# Side-chain replacements in a minibinder against a PhnB-like protein

The target was a PhnB-like domain-containing protein from Pseudomonadota.

Target sequence: MKIRQHLWFRRDMESAIELYTSLIPGSSIGWISNIPADNPNGPAGCVKVAGITLCNHSYMAFEAGPLAPFDHDSSITVLCETQAEIESLYDTLKEGASTEQGGILQDRWGLRWKILPRQLGDRVPAPAKTEHVGEDQLHKAKFDIAGLEATAKG

Starting minibinder: SRSVKEIVDYFKRRYGFPQAFANFVLNHPFEDREEALNALLMLFRYHMSKAGMTKEEVEKIFNEAQ

Here is the predicted structure of the unmutated complex.
Amino acid sequence: MKIRQHLWFRRDMESAIELYTSLIPGSSIGWISNIPADNPNGPAGCVKVAGITLCNHSYMAFEAGPLAPFDHDSSITVLCETQAEIESLYDTLKEGASTEQGGILQDRWGLRWKILPRQLGDRVPAPAKTEHVGEDQLHKAKFDIAGLEATAKG
Amino acid sequence: SRSVKEIVDYFKRRYGFPQAFANFVLNHPFEDREEALNALLMLFRYHMSKAGMTKEEVEKIFNEAQ
Repeated sequence: MKIRQHLWFRRDMESAIELYTSLIPGSSIGWISNIPADNPNGPAGCVKVAGITLCNHSYMAFEAGPLAPFDHDSSITVLCETQAEIESLYDTLKEGASTEQGGILQDRWGLRWKILPRQLGDRVPAPAKTEHVGEDQLHKAKFDIAGLEATAKG
Repeated sequence: SRSVKEIVDYFKRRYGFPQAFANFVLNHPFEDREEALNALLMLFRYHMSKAGMTKEEVEKIFNEAQ
């Protein structure tokens, strides 16, 4: 099974993918290309496309300036094994970001991230509902594995 | 199933897919057909979104063209 996943950027795509690939193990930039386009707000009428790998999965990134109905629909879910992984990823990406409950943030380039402990990923709740995740964890922007384990075992 | 070139030619004729995007999809040294199709889908979604077409409509057209 092959998942086609697109990352949409209004600007500064190269800075974003350089950070993502340096931050996430099993990641690399494969190629970046500029394509001539009729983009009235883009530099020299160009768009940019990149092929990248994040956590051993292939993504394709696209930069074309304003108006991308797809960049707000794009998200990356990361399942972290340790609190240190959660803190490293979340705290690095949150600079300039807008944050939401449940480990969700939209970074400064517009990409949405869901940074979850692995044990929660096996029981991903519906967006408007939670099953048996602790309520205090759902009010926090960043997950705490120890708190989740106490609730799940209780 | 259609080749990448056949799909690109169809999109150029039917939907005005830009020649520069077509050139990129056909000439870039992609690793395989699936990577080329992924690039084609991305550029086609961008092109059609400027005409107001929804993500779901574009994906339906893309899937039917294969």

All structures and outcomes described here came from computational predictions of the binding interface, not from measurements.

## Ala39 to Met and Ser49 to Leu

Both replacements lay in the binder's third helix, where Ala39 rested against the target's Met60 and Ser49 against its Pro69 and Phe70. The result was a large predicted loss relative to the starting design, which remained the current lead. The binder docked differently, with Met39 against target His6, Trp8 and Phe62, and Leu49 making no steady contact. The added bulk probably did not fit the original arrangement, though either replacement could have been responsible.

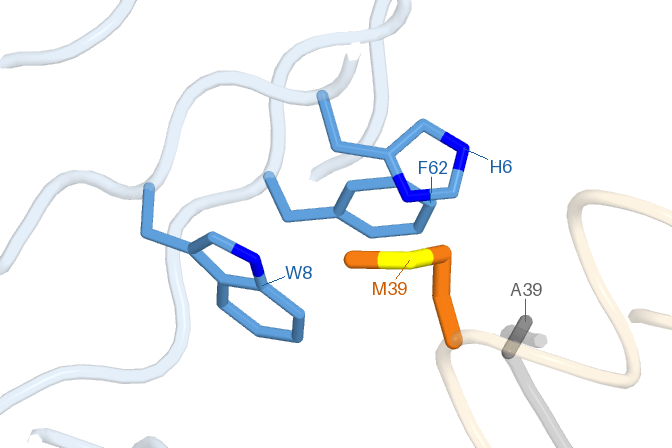
Ala39 to Met near target His6, Trp8 and Phe62, with the old binder laid onto the new pose (old side chain gray, new one orange, target residues blue). Only one of the repeated predictions is pictured each time, with dashes for its possible hydrogen bonds; the discussion ignores those that don't recur across predictions.

## Phe24 to Asn and Arg45 to His

Phe24, in the binder's second helix, lay across the target's strand residues Trp31, Ser33 and Ile35. Arg45, in the third, hydrogen-bonded to target His6 and packed against it and Phe70. This design came out far behind in the prediction. It could not be placed reliably on the target, perhaps because Asn offered too little nonpolar surface, His too little reach, or both.

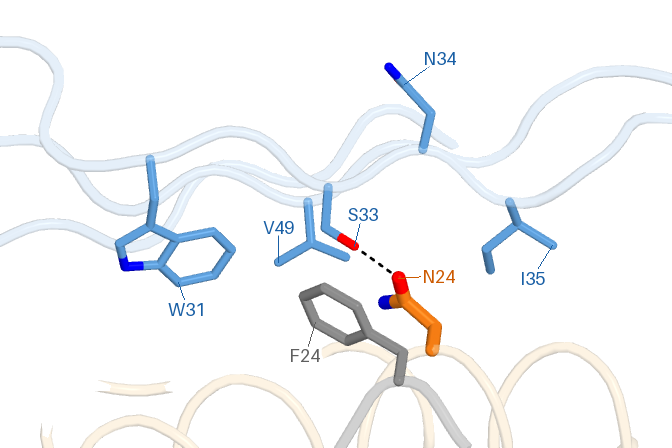
Phe24 to Asn, with target Trp31, Ser33, Ile35 and Val49.

## Ser1 to Gly

The binder's first residue had no steady contact with the target. Replacing it left the prediction essentially unchanged. Gly1 made no lasting contact either, as might be expected of a chain end away from the interface, and the starting design stayed in place.

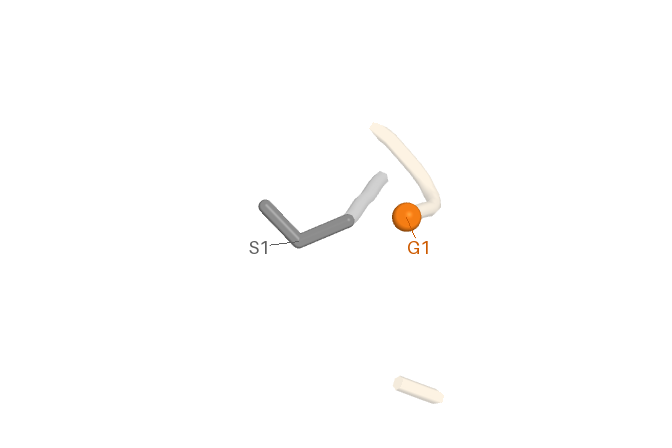
Ser1 to Gly, with no target residue close enough to show.

## Asp32 to Ser and Glu34 to Arg

Binder loop residue Asp32 formed a salt bridge with the target's Lys2, which Glu34, in the third helix, only grazed. A large predicted loss followed. Neither new side chain engaged the target, and binder Glu35 lost its hydrogen bond to target Trp31, while binder Lys55 came off target Phe70. Removing two negative charges and adding a positive one likely suited the target's basic Lys2 and Arg4 poorly.

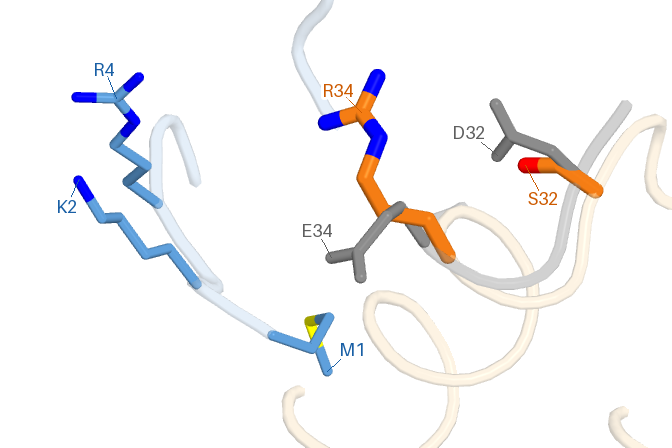
Asp32 to Ser and Glu34 to Arg, with target Met1, Lys2 and Arg4.

## Phe30 to Asn

Phe30 sat in the loop between the binder's second and third helices and packed against target Trp31. With Asn there, the design fell far behind in the prediction, and no dependable pose emerged. A small amide was probably a poor substitute for a ring that covered the target's indole and may also have steadied the loop.

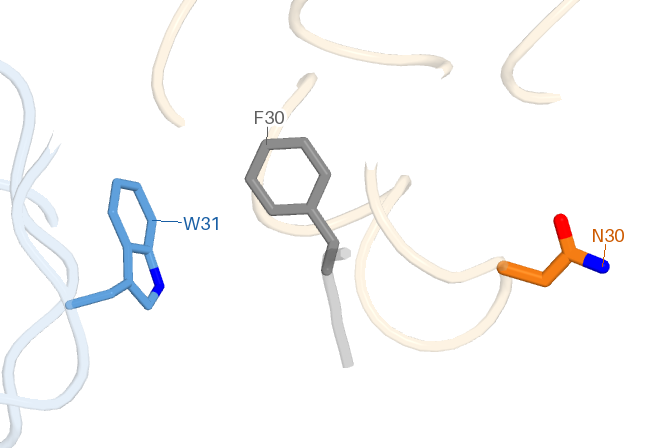
Phe30 to Asn beside target Trp31, with the variant laid onto the earlier design's pose.

## Ala39 to Phe

Here the binder's Ala39, whose methyl group met target Met60, was replaced on its own. The predicted loss was large, and the complex had no convincing arrangement. Together with the earlier Met39 design, this suggested that the helix lay too close to the target's strands here to admit a big side chain.

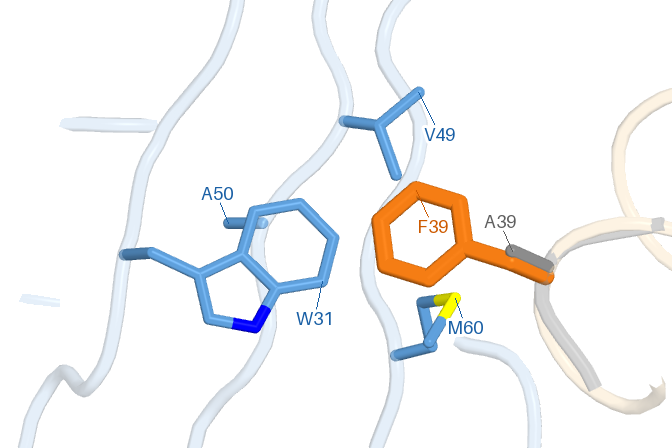
Ala39 to Phe among target Trp31, Val49 and Met60, with the variant laid onto the earlier design's pose.

## Met42 to Phe

From the middle of the binder's third helix, Met42 reached target His6, Val49, Met60 and Phe62. The Phe design came out behind in the prediction. Its ring still met His6, Met60 and Phe62, but no longer Val49. A flexible methionine presumably followed this uneven surface better than a rigid ring could.

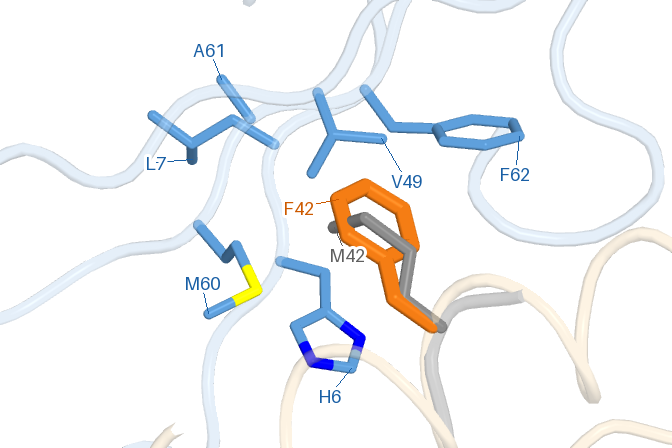
Met42 to Phe, with target His6, Val49, Met60 and Phe62.

## His28 to Tyr and Phe62 to Asp

Binder His28 leaned on target Trp31 from a loop, while the binder's own Phe62, in its fourth helix, had no steady target contact. Together the replacements brought a large predicted loss, leaving the docking uncertain. Tyr may have crowded Trp31, or Asp may have put a charge where the binder's fold needed a hydrophobic group; the two effects could not be separated.

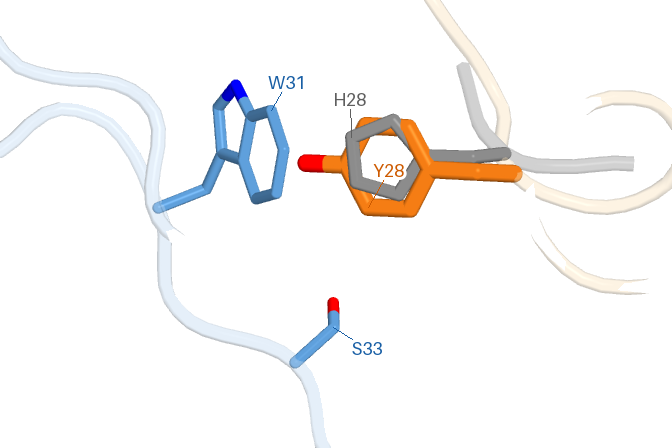
His28 to Tyr near target Trp31 and Ser33, with the variant laid onto the earlier design's pose.

## Phe24 to Ser and Arg45 to Trp

These replacements removed the binder ring that covered target Trp31, Ser33 and Ile35, and the arginine that met target His6 and Phe70. The prediction put the design far behind the current lead, with no trustworthy pose. Ser would have left the first patch largely uncovered, and Trp would have put a rigid, uncharged group in place of a flexible cation. Either might have been enough.

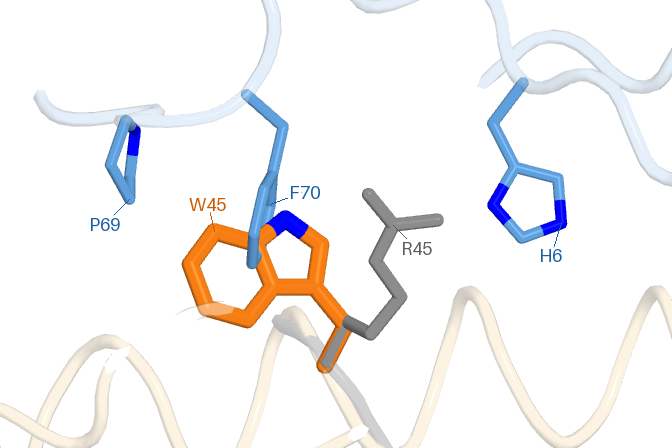
Arg45 to Trp near target His6, Pro69 and Phe70, with the variant laid onto the earlier design's pose.

## His28 to Ile and Met42 to Tyr

In the current lead, binder His28 touched target Trp31, and binder Met42 nestled among target His6, Val49, Met60 and Phe62. This pairing registered a predicted loss. The binder took a different pose, in which Ile28 still reached Trp31 but Tyr42 had no steady partner. The earlier Phe42 result made the ring a plausible cause, although Ile28 could have contributed.

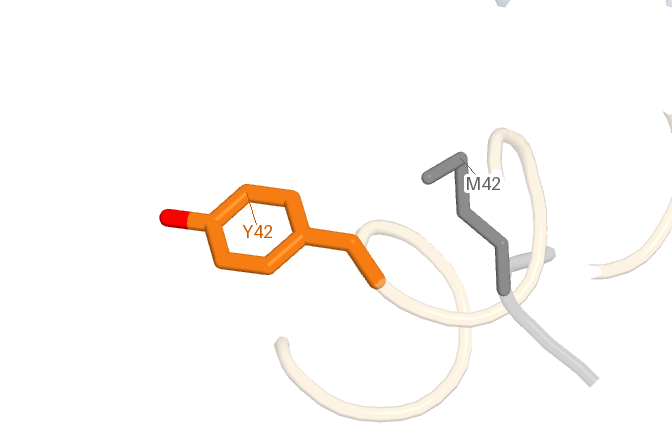
Met42 to Tyr, with the old binder laid onto the new pose and no target residue near enough to draw.

## Arg45 to Pro

Binder Arg45, which hydrogen-bonded to target His6 and lay against Phe70, was now replaced alone. The outcome was a large predicted loss, without a credible pose. Proline could not supply the side-chain hydrogen bond, and, lacking a backbone NH, it probably also distorted the helix that carried much of the interface.

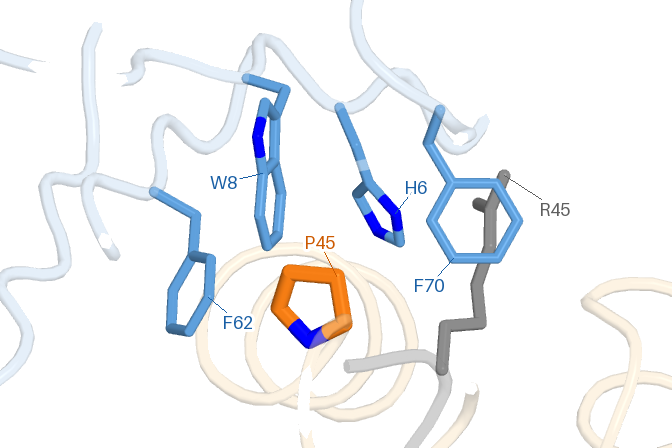
Arg45 to Pro near target His6, Trp8 and Phe70, with the variant laid onto the earlier design's pose.

## Arg45 to Lys

The same binder arginine, set against target His6 and Phe70, was exchanged for lysine. This gave a predicted gain, and the Lys45 design became the current lead. Lysine kept the hydrogen bond to His6 and the packing on His6 and Phe70, and it also touched target Trp8. It retained the charge and much of the reach of arginine, and its slimmer tip probably fitted more easily among these rings.

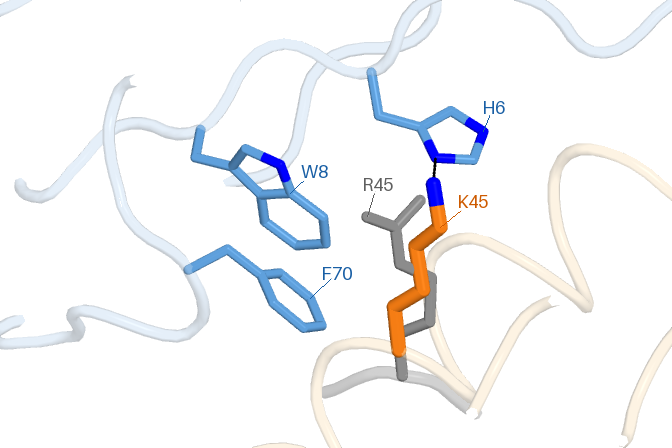
Arg45 to Lys, with target His6, Trp8 and Phe70.

## Phe24 to Tyr

On the Lys45 background, a hydroxyl was added to the binder ring that lay over target Trp31, Ser33 and Ile35. The design landed far behind in the prediction and had no reliable pose. With no contacts to inspect, the cause was unclear, but the hydroxyl may have pointed into a spot where it found no polar partner.

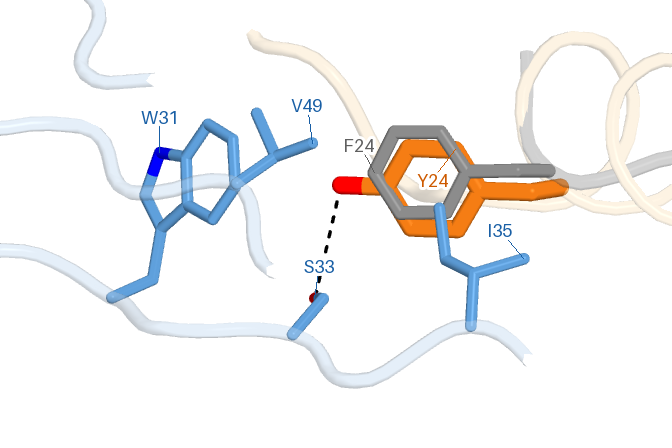
Phe24 to Tyr, with target Trp31, Ser33, Ile35 and Val49.

## Asn38 to Glu and Phe62 to Trp

Asn38, in the binder's third helix, packed against target Arg4 and Met60 and made a backbone hydrogen bond with His6. Binder Phe62 had no steady target contact. The pair came out behind the current lead in the prediction.

Glu38 kept the same packing partners and hydrogen-bonded to His6, while Trp62 stayed off the target. Elsewhere, binder Phe24 left target Trp31 and picked up Asn34, and binder Tyr46 gained contact with target Asn41 and a hydrogen bond to the Ala64 backbone. Uncovering part of Trp31 may have outweighed these additions, but neither replacement could be singled out.

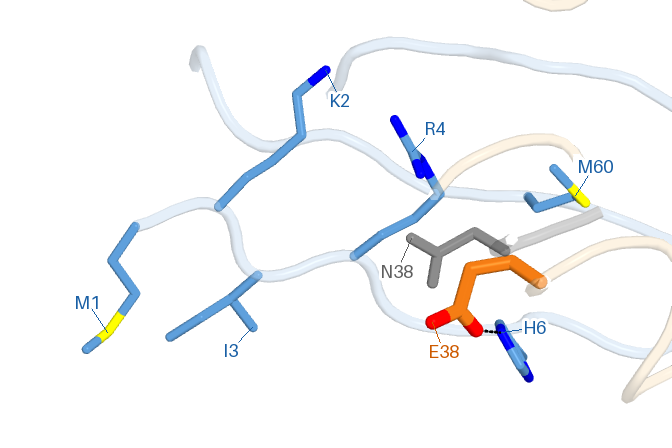
Asn38 to Glu, with target Lys2, Arg4, His6 and Met60.

## Phe11 to Leu

Phe11 belonged to the binder's first helix and had no steady target contact. The Leu design finished about level in the prediction and was not carried forward. Leu11 also stayed off the target. Binder Lys55 gained packing on target Trp8 and a hydrogen bond to the Asp71 backbone, with no evident benefit.

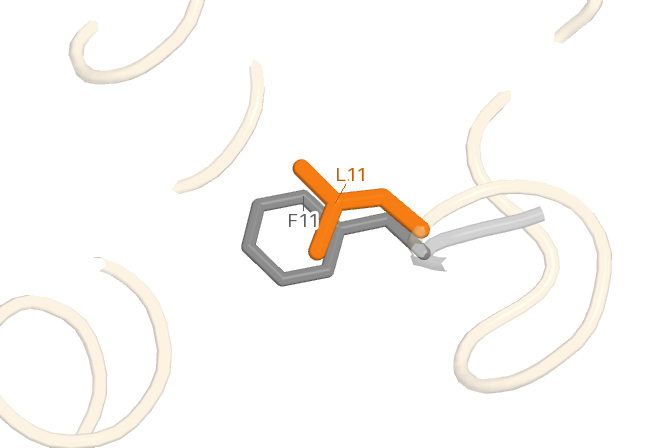
Phe11 to Leu, with no target residue within drawing range.

## Phe21 to Met

From the binder's second helix, Phe21 pressed on target Ile35 and Val47. Methionine produced a predicted loss. It only brushed those two residues, which suggested that this hydrophobic patch needed the breadth of a ring more than the flexibility of a thin chain.

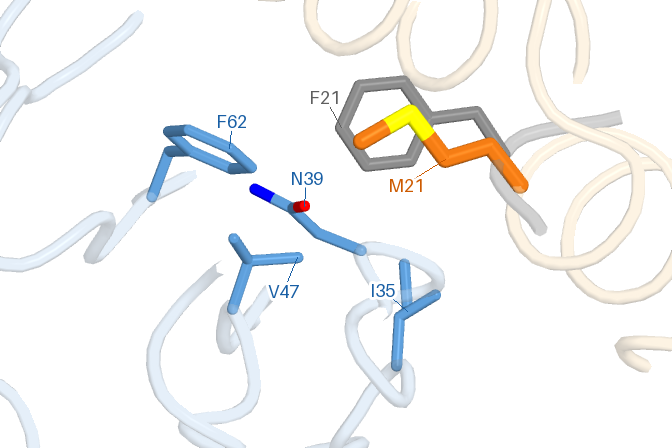
Phe21 to Met, with target Ile35, Val47 and Phe62.

## Ser1 to Gln and Phe24 to Trp

Binder Ser1 lay clear of the interface, whereas Phe24 covered target Trp31, Ser33 and Ile35. The prediction showed no real change, and the current lead was retained. Gln1 made no steady contact. Trp24 kept the old partners, reached target Val49 and hydrogen-bonded to Ser33. The site evidently had room for a larger ring, so the trouble with Tyr24 more likely lay in the placement of its hydroxyl than in size alone.

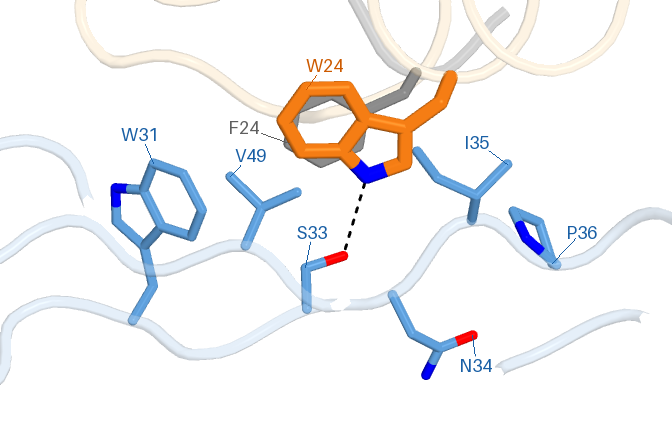
Phe24 to Trp, with target Trp31, Ser33, Ile35 and Val49.

## Glu31 to Lys and Arg33 to Tyr

Neither binder residue, Glu31 in a loop or Arg33 in the third helix, had a steady target contact. The design came out ahead in the prediction and became the current lead, carrying both replacements along with Lys45.

Neither new side chain engaged the target. However, binder Glu34 gained a salt bridge to target Arg4, and binder Lys55 a hydrogen bond to the Asp71 backbone. The latter had also appeared with Leu11 without helping, so a repositioning of Glu34 seemed the likelier explanation. Any such effect was indirect and could not be assigned to one replacement.

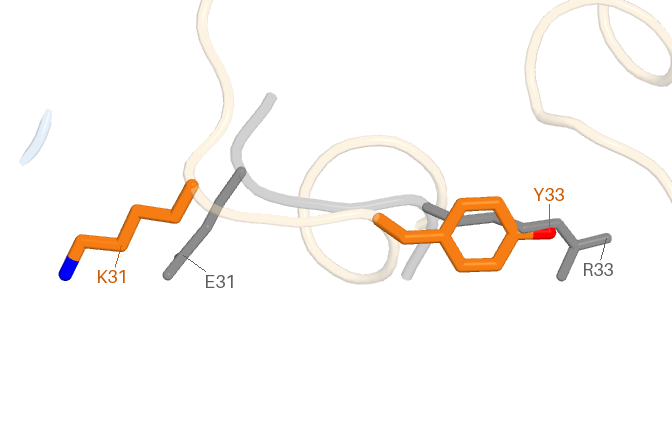
Glu31 to Lys and Arg33 to Tyr, with no target residue close enough to appear.

## Phe24 to Ile and Lys55 to Ala

Binder Phe24 still covered target Trp31, Ser33 and Ile35. Lys55, in the fourth helix, packed on target Phe70, hydrogen-bonded to the Asp71 backbone and formed a salt bridge with Asp73. Replacing both caused a large predicted loss, and no well-defined pose remained. Ile lacked the flat aromatic face and Ala lacked both reach and charge, so separate parts of the interface may have suffered together.

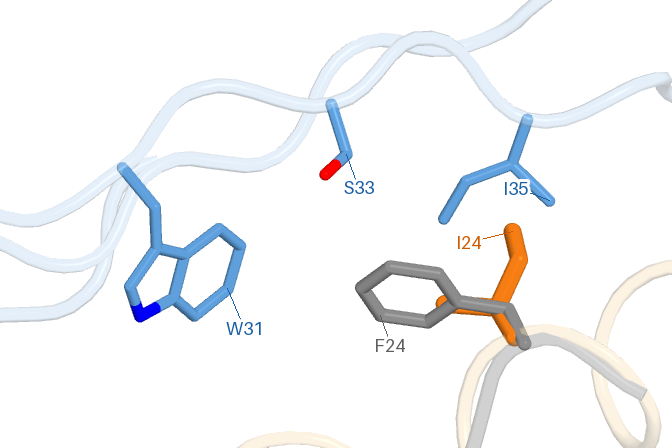
Phe24 to Ile near target Trp31, Ser33 and Ile35, with the variant laid onto the earlier design's pose.

## The final design and what the predictions favored

The best design overall combined Arg45 to Lys, Glu31 to Lys and Arg33 to Tyr. It came out far ahead of the start in the prediction, with a confidently modelled interface.

Final sequence: SRSVKEIVDYFKRRYGFPQAFANFVLNHPFKDYEEALNALLMLFKYHMSKAGMTKEEVEKIFNEAQ

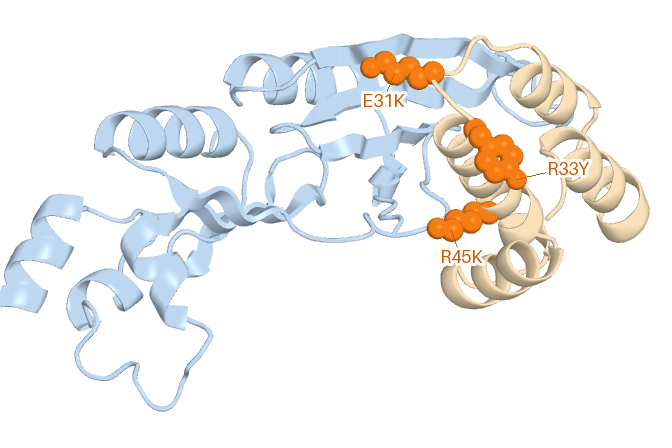
The whole final complex, with the target pale blue, the binder pale orange and the side chains that differ from the start as orange spheres.

Over the target's Trp31, Ile35 and Val47, the predictions favored aromatic cover from binder Phe21, Phe24 and Phe30, with His28 alongside. Trp was tolerated at position 24, whereas Tyr24, Met21 and Asn30 each brought a predicted loss.

Against target His6, Trp8, Met60, Phe62 and Phe70, they favored a closely fitted third helix, with a small Ala39, a flexible Met42 and a slender, charged Lys45. Bulk at 39, rings at 42 and proline at 45 were the things to avoid. Binder Asn38 added a hydrogen bond to target His6, and Tyr46, never replaced, covered target Phe62, Ala64 and Pro69.

At the edges, the models favored complementary charges: binder Glu34 facing target Lys2 and Arg4, and binder Lys55 facing target Asp73. Both were replaced only in pairs, so their individual worth was less certain, but the predictions argued for keeping an acid at the first site and a long, basic side chain at the second.